# Side-chain substitutions in a minibinder against a cyanobacterial anti-sigma factor antagonist

The starting design was a helical minibinder of 72 residues that lay with its second and third helices against an anti-sigma factor antagonist from Cyanobacteriota. Nothing was tested at the bench: all structures and effects on binding were computed.

Target sequence: MSCFLITNILLRSIRGFGPITELQRLTVSLRGGFERKKGCLVFYFTGQLDAYSEKQFTDFVNDVLSSNKLPIVLDLTKIDFIDSSGLGAMVHSAKKCKKDKRSFVVVGNPRVIQTIKLVRLEDFLHVAADLNAALTQLAA

Starting binder sequence: DLSRFRRMLREAVAKVRRKHGAEKARFLKEAGDLKLEAADGDPSLEGQLIRRLKEIMRDQFGLDYDEFFAEN

A model of the two together, with the target as the first chain:
Amino acid sequence: MSCFLITNILLRSIRGFGPITELQRLTVSLRGGFERKKGCLVFYFTGQLDAYSEKQFTDFVNDVLSSNKLPIVLDLTKIDFIDSSGLGAMVHSAKKCKKDKRSFVVVGNPRVIQTIKLVRLEDFLHVAADLNAALTQLAA
Amino acid sequence: DLSRFRRMLREAVAKVRRKHGAEKARFLKEAGDLKLEAADGDPSLEGQLIRRLKEIMRDQFGLDYDEFFAEN
């Protein structure tokens, strides 16, 4: 069992990108993954981004960002629930990207976007209409 | 330092707690704290923060912030 786990981890590191079916369980309620697409890192998340998952979300993003300077897109279209702790984690990642001069764009579903607007974070978080719009804006 | 916004936020949270209850006051406090974290101490953003606080008070609580404080 240890050999298969080590081999799988190494193979994922070497390949870099995979389809959404390769999402990793970050905690019981949150899965995440990433791929390089059109010169950007696109992070995919499914499940819940809240007080119980925000640390695992933050750790996952930070680990991936530590090895490059690519612009990032957070694709949150499959997030079912987000609370103030989850928004705080997003703000943390956005501030880190800003400090590093790294572009940061969010794509969400209506619920995620409404939550951002209810607290008026749209001034600080760049939200794009969909993944293609986000990639086009970052490619410029 | 954003000290004007911080003072206005504290006063708004206290008034909302009295008029609308602890749950709505917690929402307002959390929203304000998130915006303070996002602003990261940049004093040039204070006007924007104050404007958005007034919008939240009006849109979510039905209160004109200036009229709210004028009532004391």

On binder helix 2, Phe27, Ala31, Leu34 and Ala38 covered a hydrophobic surface formed by target Leu87, Leu118, Val119 and Phe124. The binder also made salt bridges, from the loop residue Asp40 to target Lys95, and from Glu55 and Asp59 on helix 3 to target Arg120. Each mutant below was made from, and compared with, the best binder up to that point, termed the parent sequence.

## 1. Ala31Pro and Asp40Asn

The Ala31Pro/Asp40Asn mutant was predicted to bind far less tightly than the parent sequence and was discarded. Ala31 had rested against target Val119 and Asp40 had paired with target Lys95, but the mutant could not be placed reliably. Proline may have distorted helix 2, and asparagine lacks the charge for a salt bridge; their effects could not be separated.

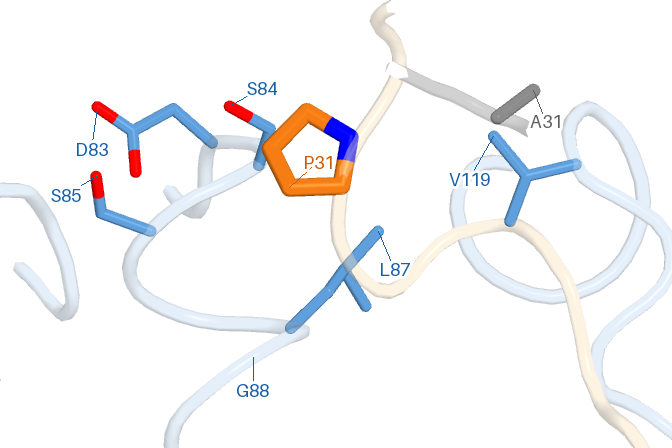
Ala31Pro laid onto the parent's pose, with the old side chain gray, the new one orange and target residues, including Leu87 and Val119, blue. Dashes in these pictures mark polar contacts in a single prediction; the text follows the consensus of the predictions, so the two can differ.

## 2. Arg18Glu

Given Arg18Glu, the binder was expected to bind about as well as before, and the parent sequence stood. Neither side chain at this helix 1 position made lasting contact with the target, which probably explained why charge reversal was tolerated. Binder Lys35 gained contact with target Phe124, without evident benefit.

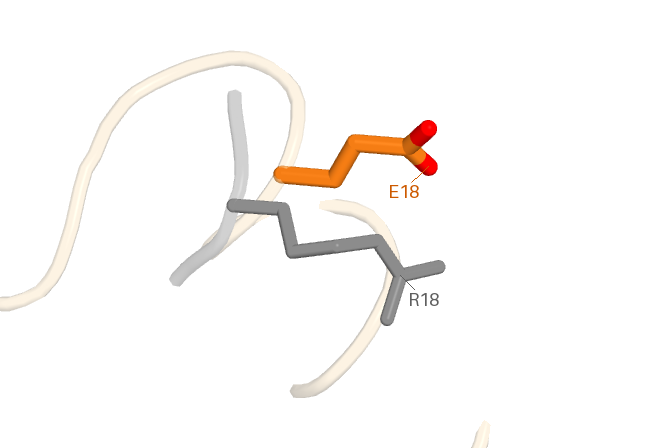
Arg18Glu, with no target residue near enough to be drawn.

## 3. Glu30Asn and Gln48Tyr

Together, Glu30Asn and Gln48Tyr weakened predicted binding and were not kept. Glu30 had lain against target Ser84, and Gln48 had hydrogen-bonded to target Asp123. Shortening the first or enlarging the second may have upset these contacts, although the mutant complex was too uncertain to show this.

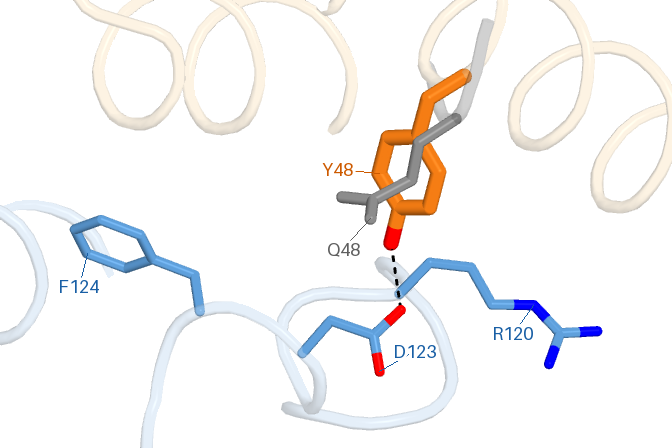
Gln48Tyr beside target Arg120, Asp123 and Phe124.

## 4. Glu37Leu and Gln60Ala

The Glu37Leu/Gln60Ala mutant was a stronger predicted binder and became the parent sequence. On helix 2, Glu37 had touched target Val91 and made a backbone hydrogen bond to target Lys95. Leucine kept that bond while packing against target Val91, His92 and Lys95, suggesting that a nonpolar side chain suited this helical surface.

On helix 3, Ala60 only grazed target Leu118, whose backbone had hydrogen-bonded to the glutamine. Binder Gln48 and Arg52 lost their respective packing and salt bridge with target Asp123, while binder Ile56 left target Arg120 and binder Arg58 approached it. Leucine was the more plausible source of the gain, but neither substitution was examined alone.

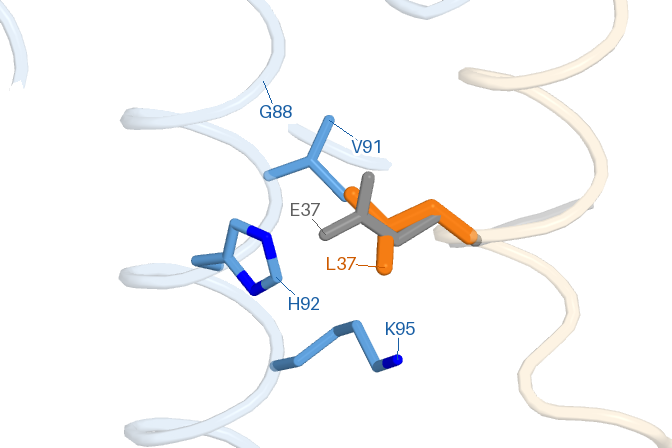
Glu37Leu beside target Gly88, Val91, His92 and Lys95.

## 5. Ala38Tyr

Modeling suggested that Ala38Tyr greatly loosened binding, and it was rejected. Ala38, on helix 2, had sat against target Phe124, whereas the mutant had no dependable bound arrangement. The site probably could not take a large ring without disturbing the fit.

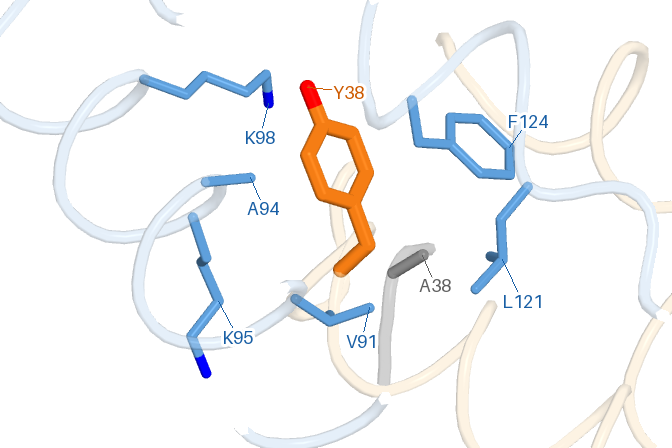
Ala38Tyr among target residues including Val91, Lys95 and Phe124.

## 6. Leu34Trp

Taken alone, Leu34Trp was predicted to make binding much less tight and was set aside. Leu34 had reached from helix 2 to target Ser84 and Leu87. With tryptophan, the binder's position became uncertain, perhaps because the indole was too bulky.

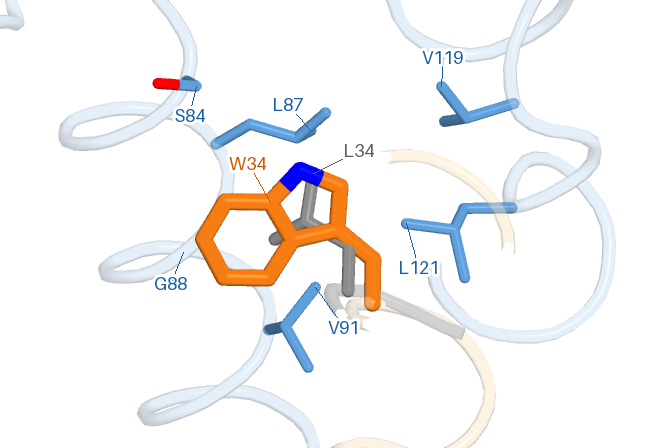
Leu34Trp among target residues including Ser84, Leu87 and Val91.

## 7. Leu34Thr

With Leu34Thr, the binder was expected to bind far worse, so leucine stayed. No trustworthy complex emerged. Threonine is short, polar and less favorable in helices, and it probably could not reproduce leucine's packing against target Ser84 and Leu87.

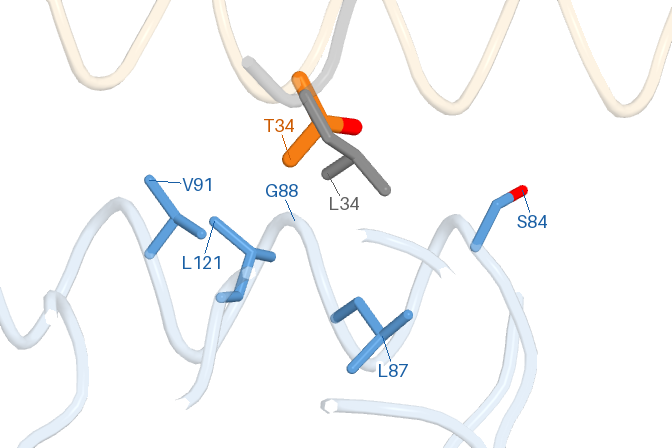
Leu34Thr laid onto the parent's pose, near target Ser84, Leu87 and Val91.

## 8. Phe69Met

Phe69Met improved predicted binding and was carried forward with Glu37Leu and Gln60Ala. Position 69 lay on helix 4, where neither residue consistently touched the target. The contacts therefore did not explain the gain.

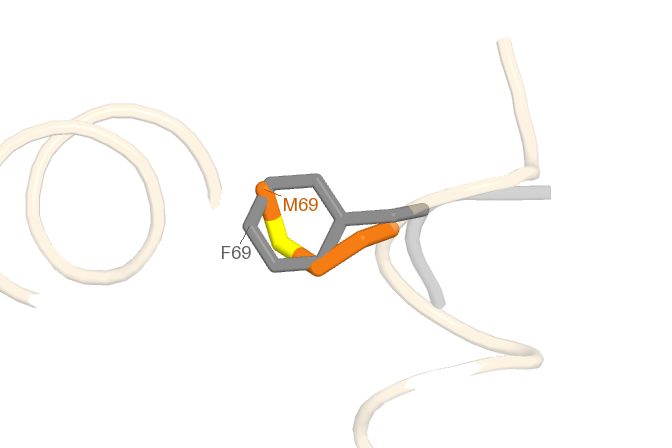
Phe69Met, with no target residue within drawing distance.

## 9. Glu30His

The Glu30His mutant was a far weaker predicted binder than the parent sequence and was dropped. In the parent, Glu30 both touched target Ser84 and hydrogen-bonded to it. Histidine stayed in contact but lost the bond, and binder Leu34 also parted from that serine. The flexible carboxylate was probably better placed to accept a hydrogen bond.

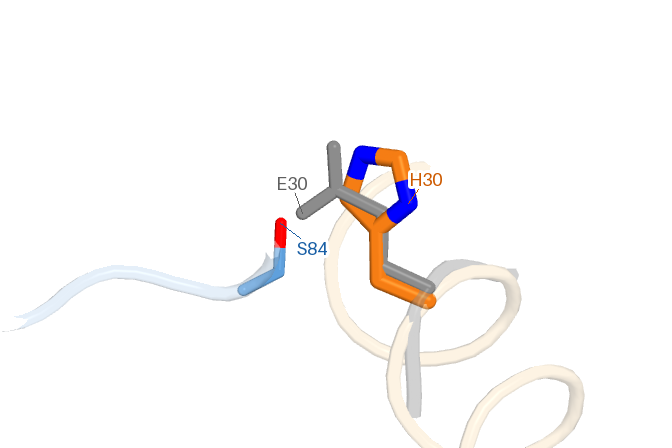
Glu30His beside target Ser84.

## 10. Leu34Gln

The calculations suggested that Leu34Gln loosened binding severely, and the parent sequence was retained. Where leucine had met target Ser84 and Leu87, glutamine yielded no credible interface. Since the two are broadly similar in size, the site appeared to need hydrophobic character as well as fit.

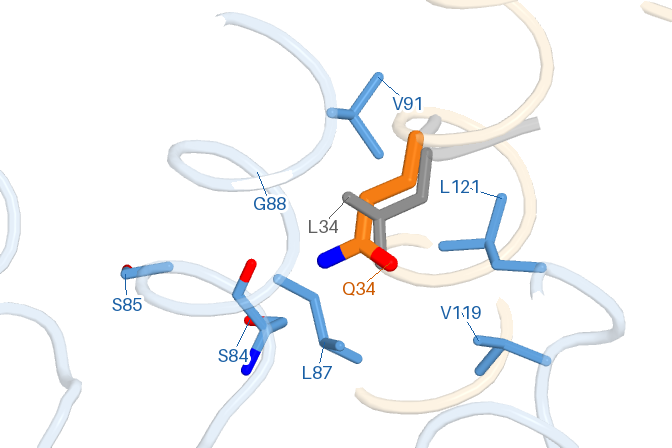
Leu34Gln laid onto the parent's pose, near target Ser84, Leu87 and Val119.

## 11. Asp40Leu

On its own, Asp40Leu was predicted to leave the binder much less tightly bound and was rejected. The mutant could not be positioned with any certainty. Leucine cannot replace the loop's salt bridge to target Lys95, and that loss was a likely cause.

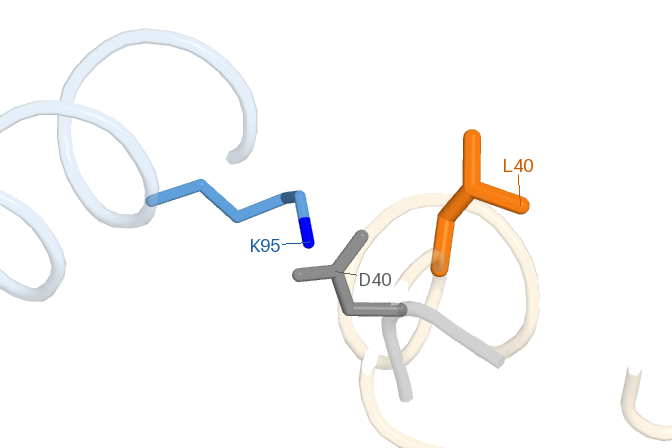
Asp40Leu beside target Lys95.

## 12. Glu55Trp

Given Glu55Trp, the binder was expected to bind far worse, and glutamate was kept. Tryptophan still lay against target Arg120, as glutamate had, but the salt bridge was gone. Contact alone apparently could not make up for the missing charge.

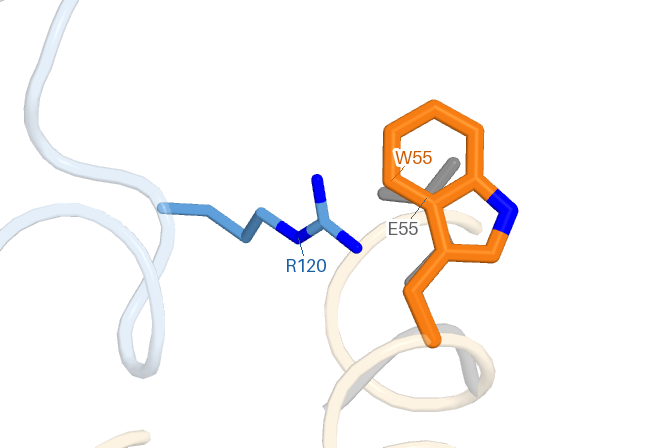
Glu55Trp beside target Arg120.

## 13. Glu30Arg and Ile56Gly

Glu30Arg with Ile56Gly sharply weakened predicted binding, and neither was adopted. Arg30 touched target Ser84 without the former hydrogen bond. Gly56 gave up isoleucine's packing against target Val119 and only brushed target Arg120. Binder Lys35 moved its hydrogen bond from the backbone of target Arg120 to that of Val119, and binder Leu45 and Leu49 gained contact with target Phe124. Either lost interaction, or glycine's destabilization of helix 3, could have been responsible.

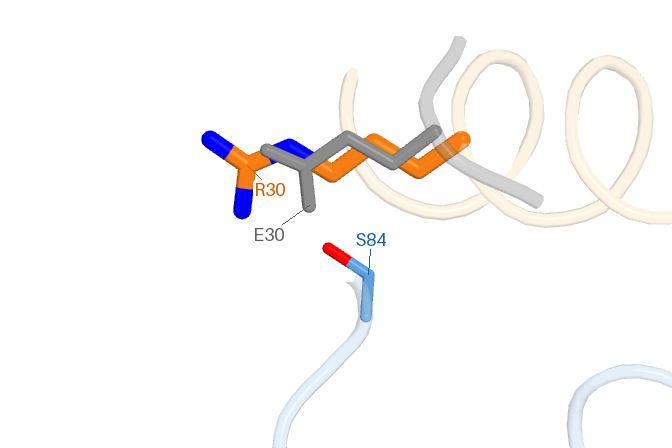
Glu30Arg beside target Ser84.

## 14. Arg52Asn

The Arg52Asn mutant was a far stronger predicted binder and became the parent sequence. Both residues at this helix 3 position lay against target Arg120, which binder Lys35 now also packed against. Arg52 had already lost its salt bridge to target Asp123, so a neutral replacement probably relieved repulsion between the two arginines at little cost.

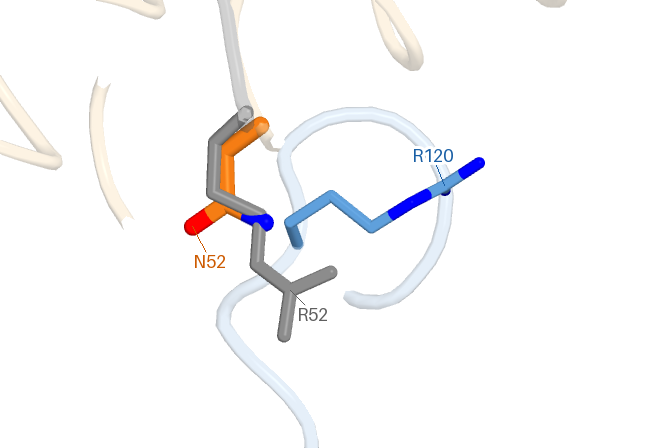
Arg52Asn beside target Arg120.

## 15. Ile56Met and Asp59Tyr

The modeled complex suggested that Ile56Met with Asp59Tyr greatly loosened binding, and both were discarded. Methionine preserved the contact with target Val119, but tyrosine scarcely reached target Arg120, with which aspartate had formed a salt bridge. Binder Leu37 gained packing against target Lys95, and binder Arg58 moved away from target Arg120. The lost bridge was the likeliest cause, though it was not isolated.

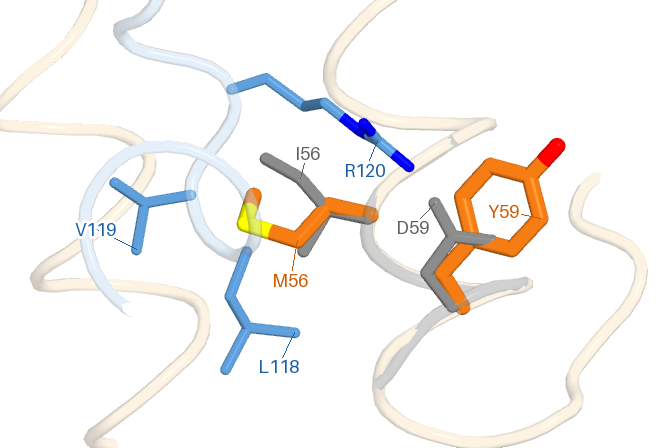
Ile56Met and Asp59Tyr beside target Leu118, Val119 and Arg120.

## 16. Ala38Tyr

Introduced alone into the updated parent sequence, Ala38Tyr was again predicted to make binding far less tight and was rejected. This time tyrosine could be seen touching target Val91 and Lys95 as well as Phe124, and binder Lys35 gained contacts with target Val119, Leu121 and Phe124. Binder Leu34, however, lost target Ser84. Despite the added contacts, the ring may have pushed helix 2 out of its preferred seat.

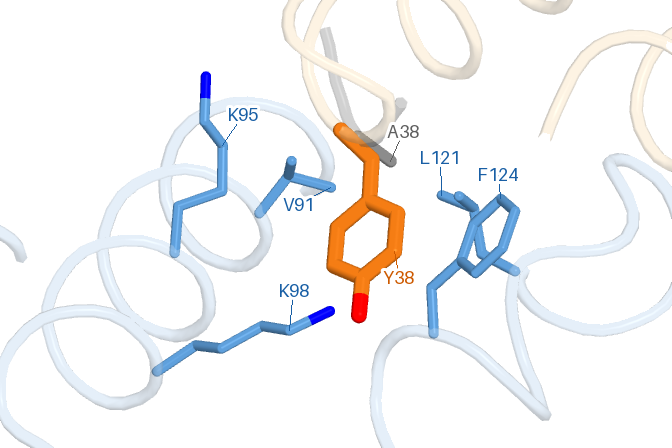
Ala38Tyr beside target Val91, Lys95, Lys98, Leu121 and Phe124.

## 17. Asp40Ser and Asp59Thr

With Asp40Ser and Asp59Thr, the binder was expected to bind worse, and both aspartates were retained. Ser40 replaced the salt bridge to target Lys95 with a hydrogen bond. Thr59 lost the bridge to target Arg120, only skimming it and target Leu118, while binder Arg58 withdrew from that arginine. Small hydroxyl side chains seemed at best partial substitutes for the carboxylates.

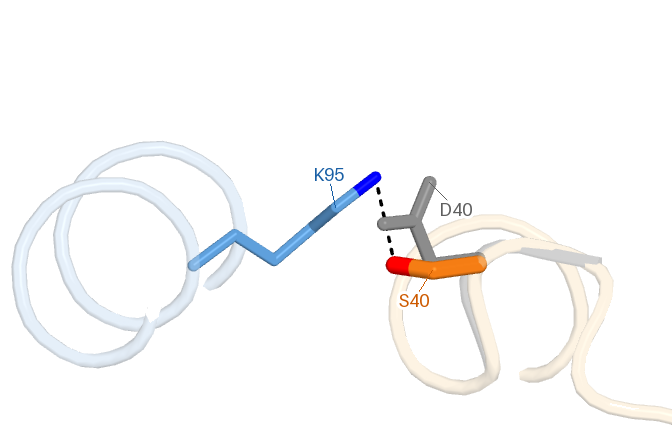
Asp40Ser beside target Lys95.

## 18. Lys35Leu and Leu45Lys

Lys35Leu with Leu45Lys had essentially no effect on predicted binding, and the parent sequence stood. Leu35 kept lysine's packing against target Arg120 but not the hydrogen bond to its backbone, while position 45 had no persistent target contact in either form. The bond appeared dispensable, unless the two substitutions offset each other.

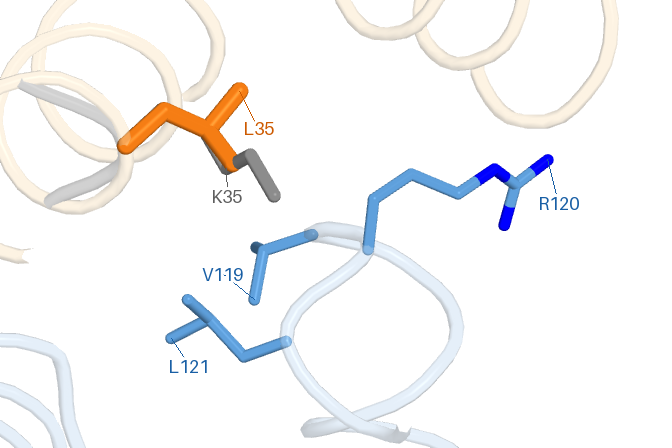
Lys35Leu beside target Val119, Arg120 and Leu121.

## The best design and what the target favored

The best design was mutant 14, which carried Glu37Leu, Arg52Asn, Gln60Ala and Phe69Met. It was predicted to bind far better than the starting design, and its interface was modeled with confidence.

Final binder sequence: DLSRFRRMLREAVAKVRRKHGAEKARFLKEAGDLKLLAADGDPSLEGQLIRNLKEIMRDAFGLDYDEFMAEN

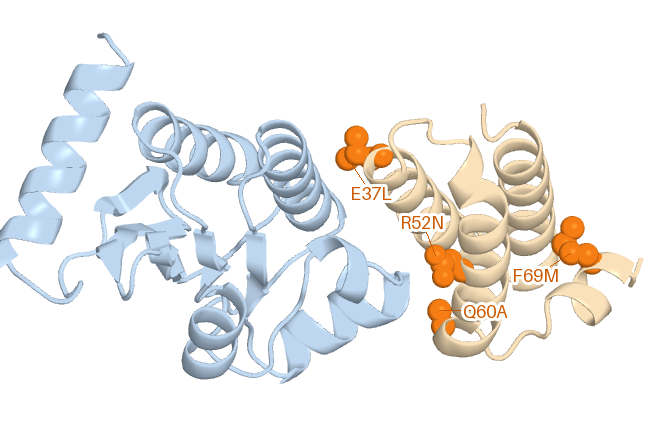
The final complex, with the target pale blue, the binder pale orange and the side chains that differ from the start as orange spheres.

The predictions favored a closely fitted nonpolar face on binder helix 2, with leucine at 34 against target Leu87 and a small alanine at 38 against target Phe124. Binder Phe27, Ala31, Ile56 and Ala60 covered target Leu118 and Val119, and binder Leu37 met target Val91 and His92, although none of these was varied alone. Methionine was preferred at binder position 69, for reasons the interface did not reveal.

Around this face, the predictions favored acidic binder residues: Glu30 to hydrogen-bond with target Ser84, Asp40 to pair with target Lys95, and Glu55 and probably Asp59 to pair with target Arg120. Next to that arginine, neutral asparagine at binder position 52 was much preferred to another arginine. The predictions disfavored removing these carboxylates, placing a bulky ring at 34 or 38, making 34 polar and, less certainly, putting proline or glycine into the interface helices.